# Tuning a minibinder against an N4 gp14-like protein

The target was the N4 gp14-like protein from Schitoviridae.

Target sequence: MIFVFGSNKAGIHGAGAALYAKKHKGAKQGVGEGIVGNSYALPTKGFKIEEIPLLEIRNSVNRFIEVAEYWALRGAEFQVTRVGCGLGGKLDSDIAPMFRAAPDNCLFDEYWKPWLDTHDVKRRYWGTF

Starting binder: MNKEELKFKIEMYEKMMEFLEQALEKGGVDDPETRQLMIALLEFFEEIYDELEEELEEEEEEQ

This is the structural model for those sequences.
Amino acid sequence: MIFVFGSNKAGIHGAGAALYAKKHKGAKQGVGEGIVGNSYALPTKGFKIEEIPLLEIRNSVNRFIEVAEYWALRGAEFQVTRVGCGLGGKLDSDIAPMFRAAPDNCLFDEYWKPWLDTHDVKRRYWGTF
Amino acid sequence: MNKEELKFKIEMYEKMMEFLEQALEKGGVDDPETRQLMIALLEFFEEIYDELEEELEEEEEEQ
Repeated sequence: MIFVFGSNKAGIHGAGAALYAKKHKGAKQGVGEGIVGNSYALPTKGFKIEEIPLLEIRNSVNRFIEVAEYWALRGAEFQVTRVGCGLGGKLDSDIAPMFRAAPDNCLFDEYWKPWLDTHDVKRRYWGTF
Repeated sequence: MNKEELKFKIEMYEKMMEFLEQALEKGGVDDPETRQLMIALLEFFEEIYDELEEELEEEEEEQ
């Protein structure tokens, strides 16, 4: 599975899921967005690690969904963490709904069930950290 | 440096990197020069951290 983590646009991976991705999933210093190794960097902070508007995060999520749709046809799966919801981040209630259009090859943190599961749609979940 | 000393230093750099990144993320550091220095320091600590992790990996492989 490709590990999806919240990044800053500069590709500074010094804490949390970003540091884990650098240690274990092939993420690279200096690369703030896209697939690298067995990871996907999803920008939720700016080039100076500053907070960015929810609209910019939504745009990052939409770009990820396009990548996930491309790779769904090719049998790849994504382990999506609670991107942008770490220390000093956004609320899960603001971010999780952005992923409602994600393809079935995306597995989510169980904590996002209240916002992703509907009566008609059951999402897939990898567990939680 | 022995294995225990490496692990201790790695943990200390992890905490320092976490502190700096969280401070930059939370806001309250608005001075551009201060932010730039903190980012430079964070990047420097990440280089040291990576070297220590590599050294620890080599020590564990020798066992």

Every structure and binding effect here was computed rather than measured.

## 1. E21->D + E46->S

With E21->D + E46->S, the modelled interaction got stronger, and this mutant became the incumbent. On the binder's first helix, the shorter D21 stayed against target G14 and A15 but lost the G14 hydrogen bond and the I49 contact. On the second helix, S46 only grazed target K22 and Q29, giving up the glutamate's salt bridge and hydrogen bonds. Binder E25 gained a backbone hydrogen bond to target K45. Smaller side chains may have let the helices settle better, though neither substitution was tested alone.

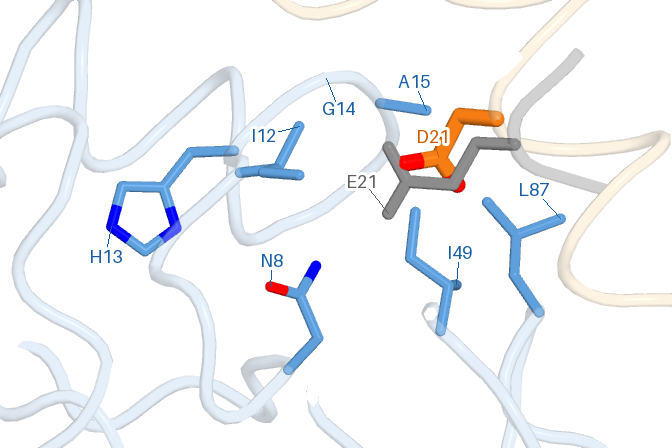
E21->D near target G14, A15 and I49, with the old side chain gray, the new one orange and target residues blue. Only one of the repeated predictions is pictured each time, with dashes for its possible hydrogen bonds; a bond that most other predictions lack is treated as absent in the text.

## 2. L42->F

Predicted affinity was far lower with L42->F. The leucine, on helix 2, had rested against I12 in a target loop, whereas the mutant could not be placed reliably. Both side chains are hydrophobic, so the ring's bulk and rigidity were the likelier problem.

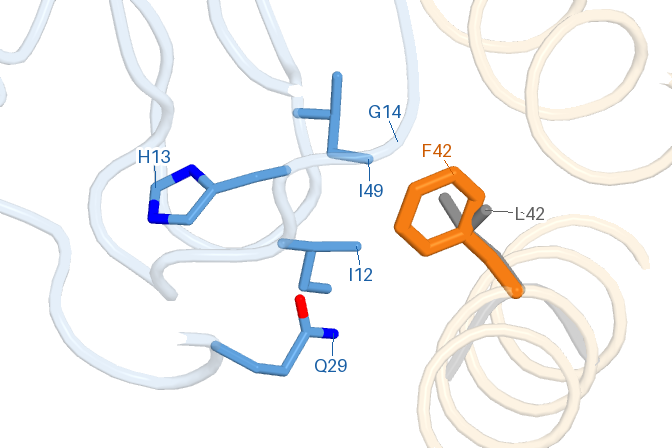
L42->F laid onto the earlier design's pose, near target I12, H13 and G14.

## 3. E25->A

E25->A made little difference in silico and was not kept. The helix 1 glutamate had touched target I49 and L87 and hydrogen-bonded to K45 and G88. Alanine touched only K45, and binder D21 lost contact with target G14. The contacts do not explain why these losses cost so little.

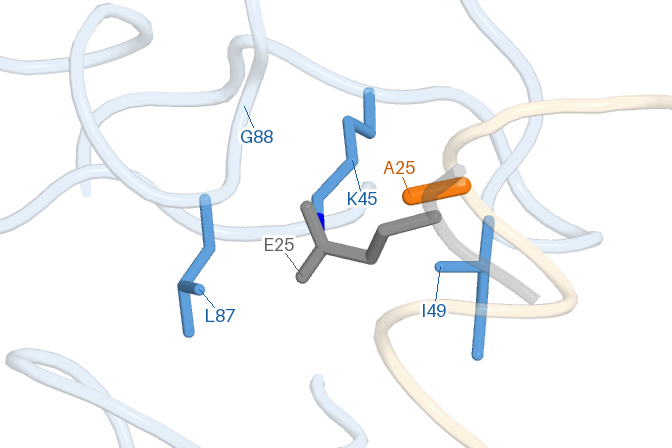
E25->A beside target K45, I49, L87 and G88.

## 4. Y49->H

Y49->H outperformed the incumbent in silico and replaced it. The helix 2 tyrosine had leaned on target L19, while histidine hydrogen-bonded to K22 in the same target helix, as its neutral ring can do with a lysine. Binder S46 also gained a hydrogen bond to target Q29, and binder E14 and E18 reached target K23 and L19, respectively. The smaller ring may have allowed a closer fit.

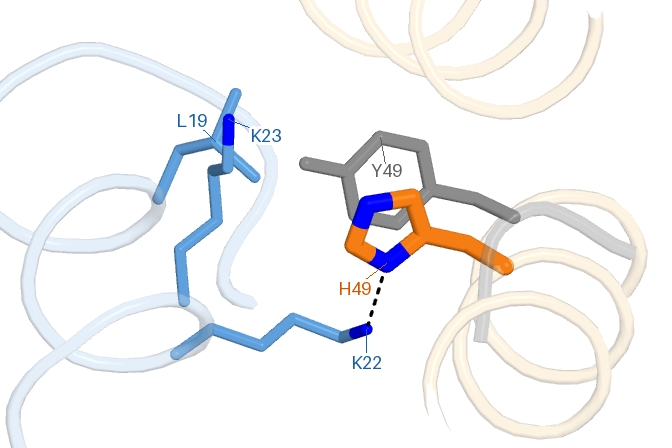
Y49->H facing target L19, K22 and K23.

## 5. S46->D

By the model, S46->D was much less likely to bind. Serine had hydrogen-bonded to target Q29, and aspartate left no dependable pose. Charge alone seems an unlikely cause, since the original glutamate had paired with target K22. Perhaps the shorter acid held its charge where it could find no partner.

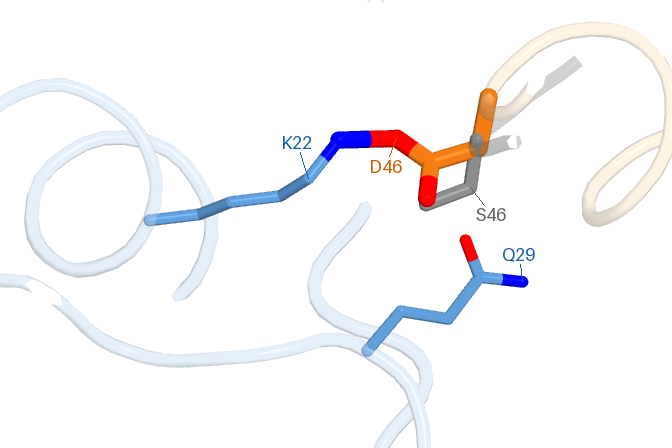
S46->D near target K22 and Q29.

## 6. M17->T

The modelled interaction got weaker with M17->T. Threonine kept the helix 1 methionine's contact with target G14 and added a hydrogen bond to its backbone. However, binder S46 and H49 lost their bonds to target Q29 and K22. A short, branched residue may have shifted the binder at the expense of helix 2.

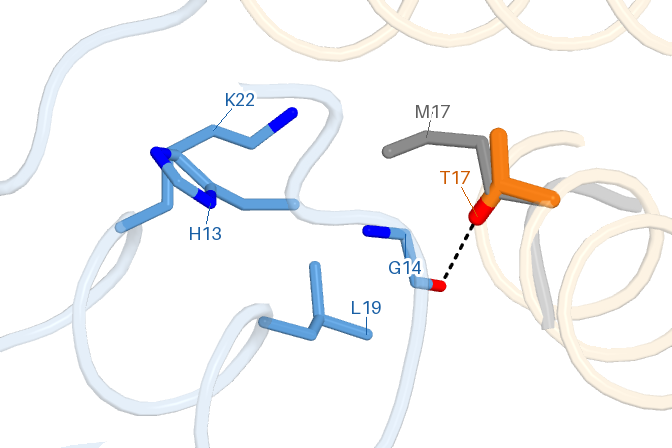
M17->T near target H13, G14, L19 and K22.

## 7. E18->H

E18->H underperformed in silico. On helix 1, glutamate had touched target A15 and L19 and made a backbone hydrogen bond with G14. Histidine kept A15 and reached L87 but lost the others, and binder H49 let go of target K22. The ring probably fitted less well than a flexible chain.

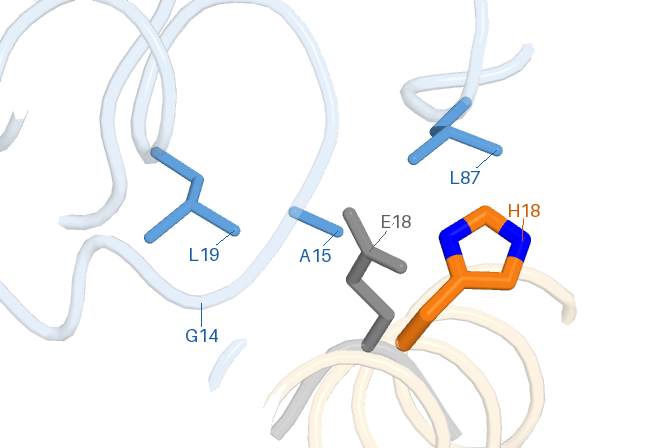
E18->H among target G14, A15, L19 and L87.

## 8. E25->R

E25->R was expected to hurt badly. Arginine retained the contact with target L87 but lost I49 and the backbone hydrogen bond to K45. Since alanine had been tolerated earlier, missing contacts were probably not the whole story. A long, positive side chain may have been unwelcome near the target's lysine.

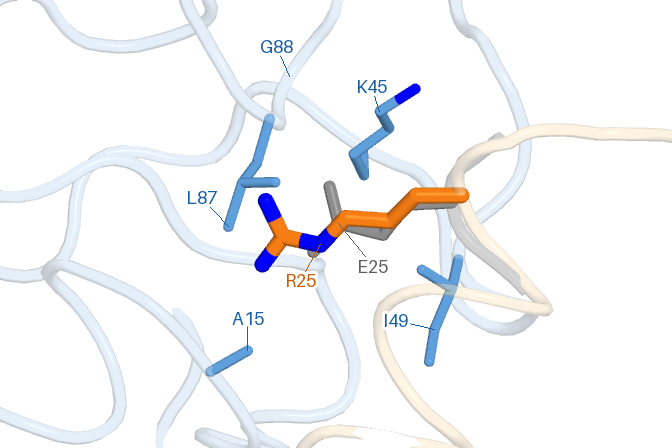
E25->R near target K45, I49 and L87.

## 9. I39->N

I39->N lowered predicted affinity. Isoleucine, on helix 2, had lain against target K48, and asparagine kept that contact while adding a hydrogen bond to the lysine's backbone. Much of a lysine side chain is hydrocarbon, so a nonpolar neighbor may have been worth more than the new bond.

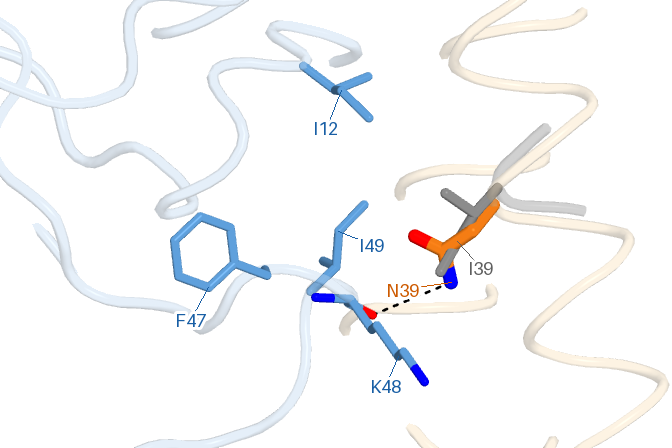
I39->N beside target K48 and I49.

## 10. E25->A

Tried again, now with H49 in the binder, E25->A weakened the modelled interaction. Alanine again touched only target K45, without the glutamate's backbone bond or its reach to I49 and L87. Binder E18, D21 and H49 also lost their respective links to target L19, G14 and K22. The improved incumbent may have relied more on E25 to hold its position.

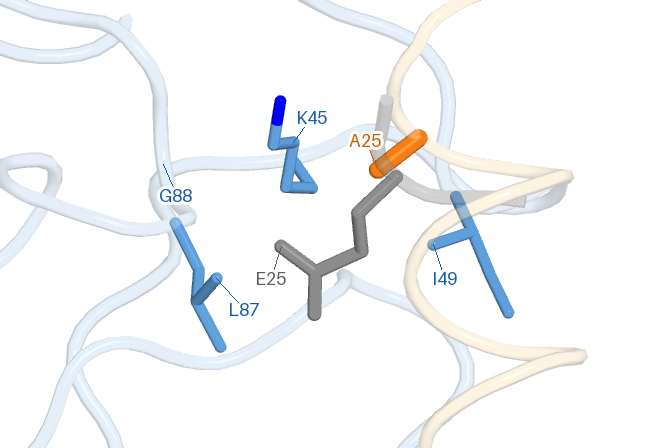
E25->A near target K45, I49, L87 and G88.

## 11. E25->S + E43->Q

Predicted affinity held about level with E25->S + E43->Q, so the incumbent stayed. Serine preserved the backbone bond to target K45 but lost I49 and L87, while on helix 2, Q43 touched target I12 as glutamate had. Binder E53 gained a salt bridge to target K23, and binder E14, E18 and D21 lost contacts. These changes may have offset one another.

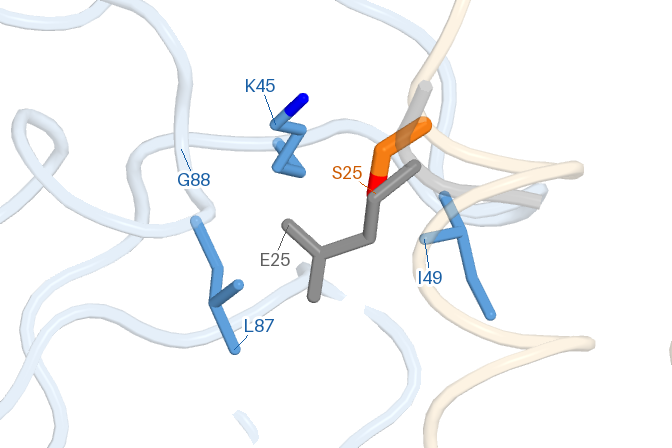
E25->S near target K45, I49, L87 and G88.

## 12. D50->P

D50->P underperformed by a wide margin in silico. Aspartate had formed a salt bridge with target K22, and the mutant had no credible pose. Proline removes both the charge and the backbone NH that a helix needs, so it probably distorted helix 2 as well.

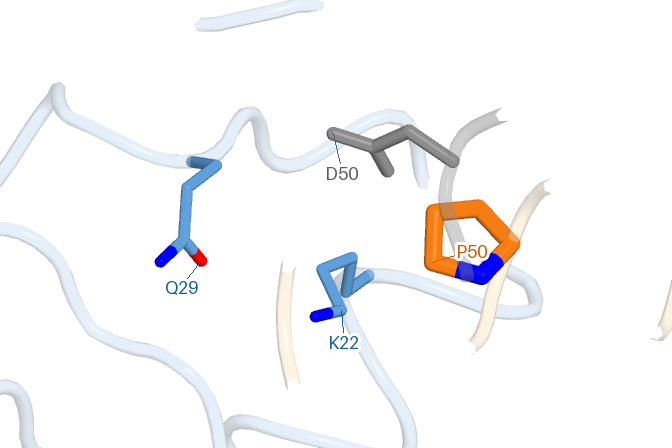
D50->P near target K22 and Q29.

## 13. E47->T

E47->T was expected to help, and it joined the incumbent. The helix 2 glutamate had made no lasting target contact, whereas threonine hydrogen-bonded to target Q29 through both backbone and side chain. Binder R35 also gained a bond to the backbone of target I49. A short hydroxyl-bearing residue apparently suited the glutamine, which can both donate and accept hydrogen bonds.

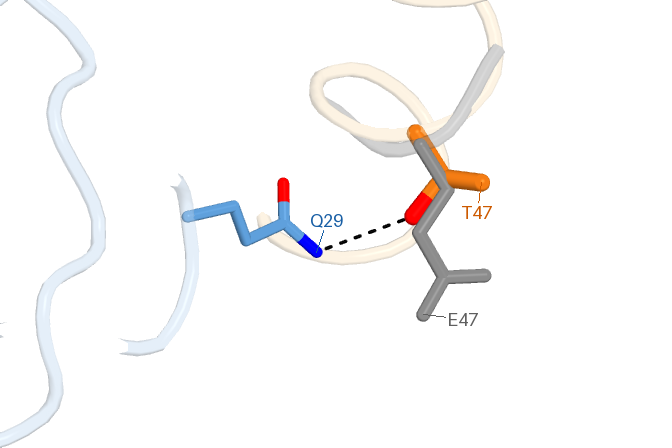
E47->T beside target Q29.

## 14. M12->I

M12->I left the modelled interaction essentially unchanged and was dropped. Neither side chain at this helix 1 position made steady contact with the target, which probably explains why one hydrophobic residue served as well as another.

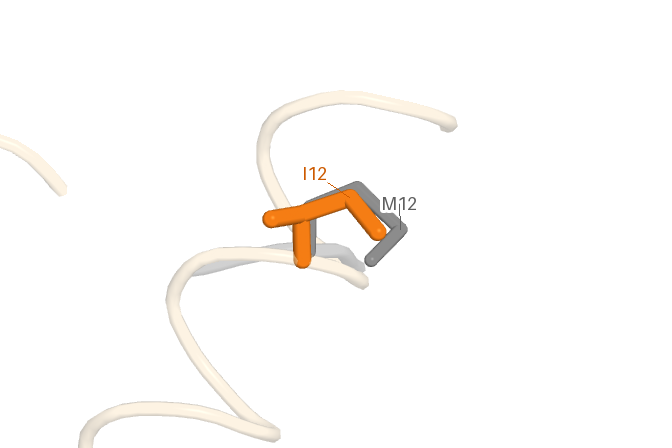
M12->I, with no target residue close enough to draw.

## 15. M17->H

M17->H made binding far less likely, by the model. Methionine had nestled against target G14, but with histidine the placement became uncertain. Together with the threonine result, this suggested that the spot preferred a flexible, nonpolar chain.

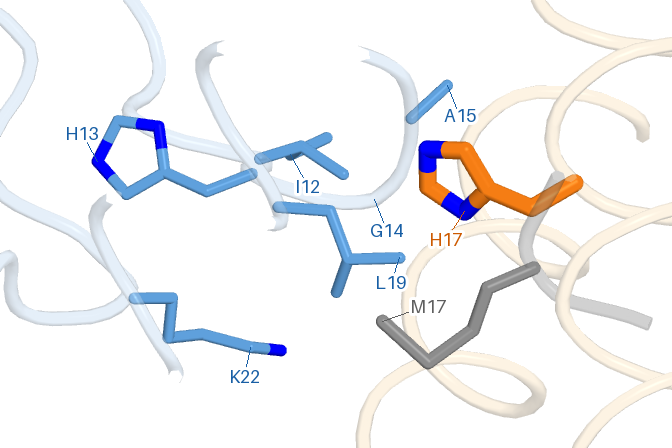
M17->H near target H13, G14, L19 and K22.

## 16. E18->P + S46->P

Predicted affinity dropped sharply with E18->P + S46->P. Binder E18 had touched target A15 and L19, and S46 had bonded to target Q29, but the mutant yielded no trustworthy pose. A proline in each helix could have disrupted both, and the blame could not be divided.

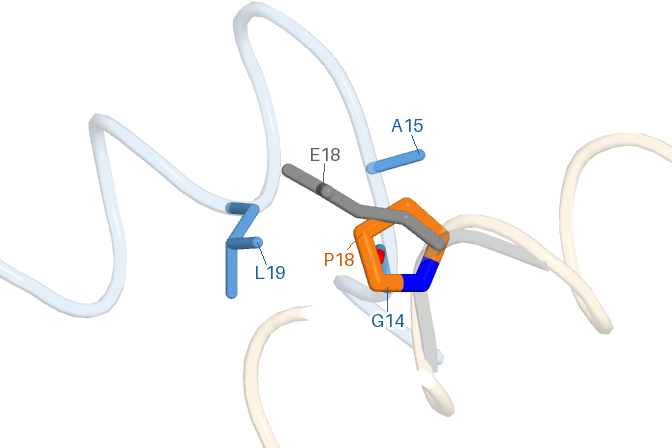
E18->P near target G14, A15 and L19.

## The best design

The best design came from mutant 13 and carried E21->D + E46->S + E47->T + Y49->H. It far outperformed the starting binder in silico, with a confidently predicted interface.

Final binder: MNKEELKFKIEMYEKMMEFLDQALEKGGVDDPETRQLMIALLEFFSTIHDELEEELEEEEEEQ

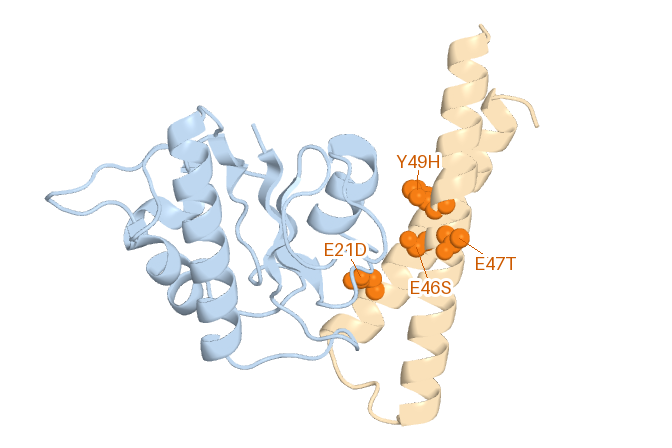
The final complex, with the target pale blue, the binder pale orange and side chains that differ from the start as orange spheres.

## What this target wants

The predictions favor small or compact polar residues on binder helix 2: S46 and T47 for target Q29, and H49 beside the acidic D50 for target K22. Further back along that helix, they favor aliphatic side chains, with binder I39 against target K48 and L42 against target I12.

On helix 1, they favor flexible M17 at target G14, E18 across target A15 and L19, and E25 by target K45, I49 and L87. Binder D21 fitted against target G14 and A15, though its benefit was never separated from that of S46. Binder E14 and R35 also formed part of the interface, at target K23 and the K48–I49 backbone respectively, but were never varied.

In the binder, the predictions argue against rings at 17, 18 and 42, arginine at 25, aspartate at 46 and proline within the helices. They also discourage trading nonpolar side chains for polar ones at 17 and 39, where a new hydrogen bond still came with lower predicted affinity.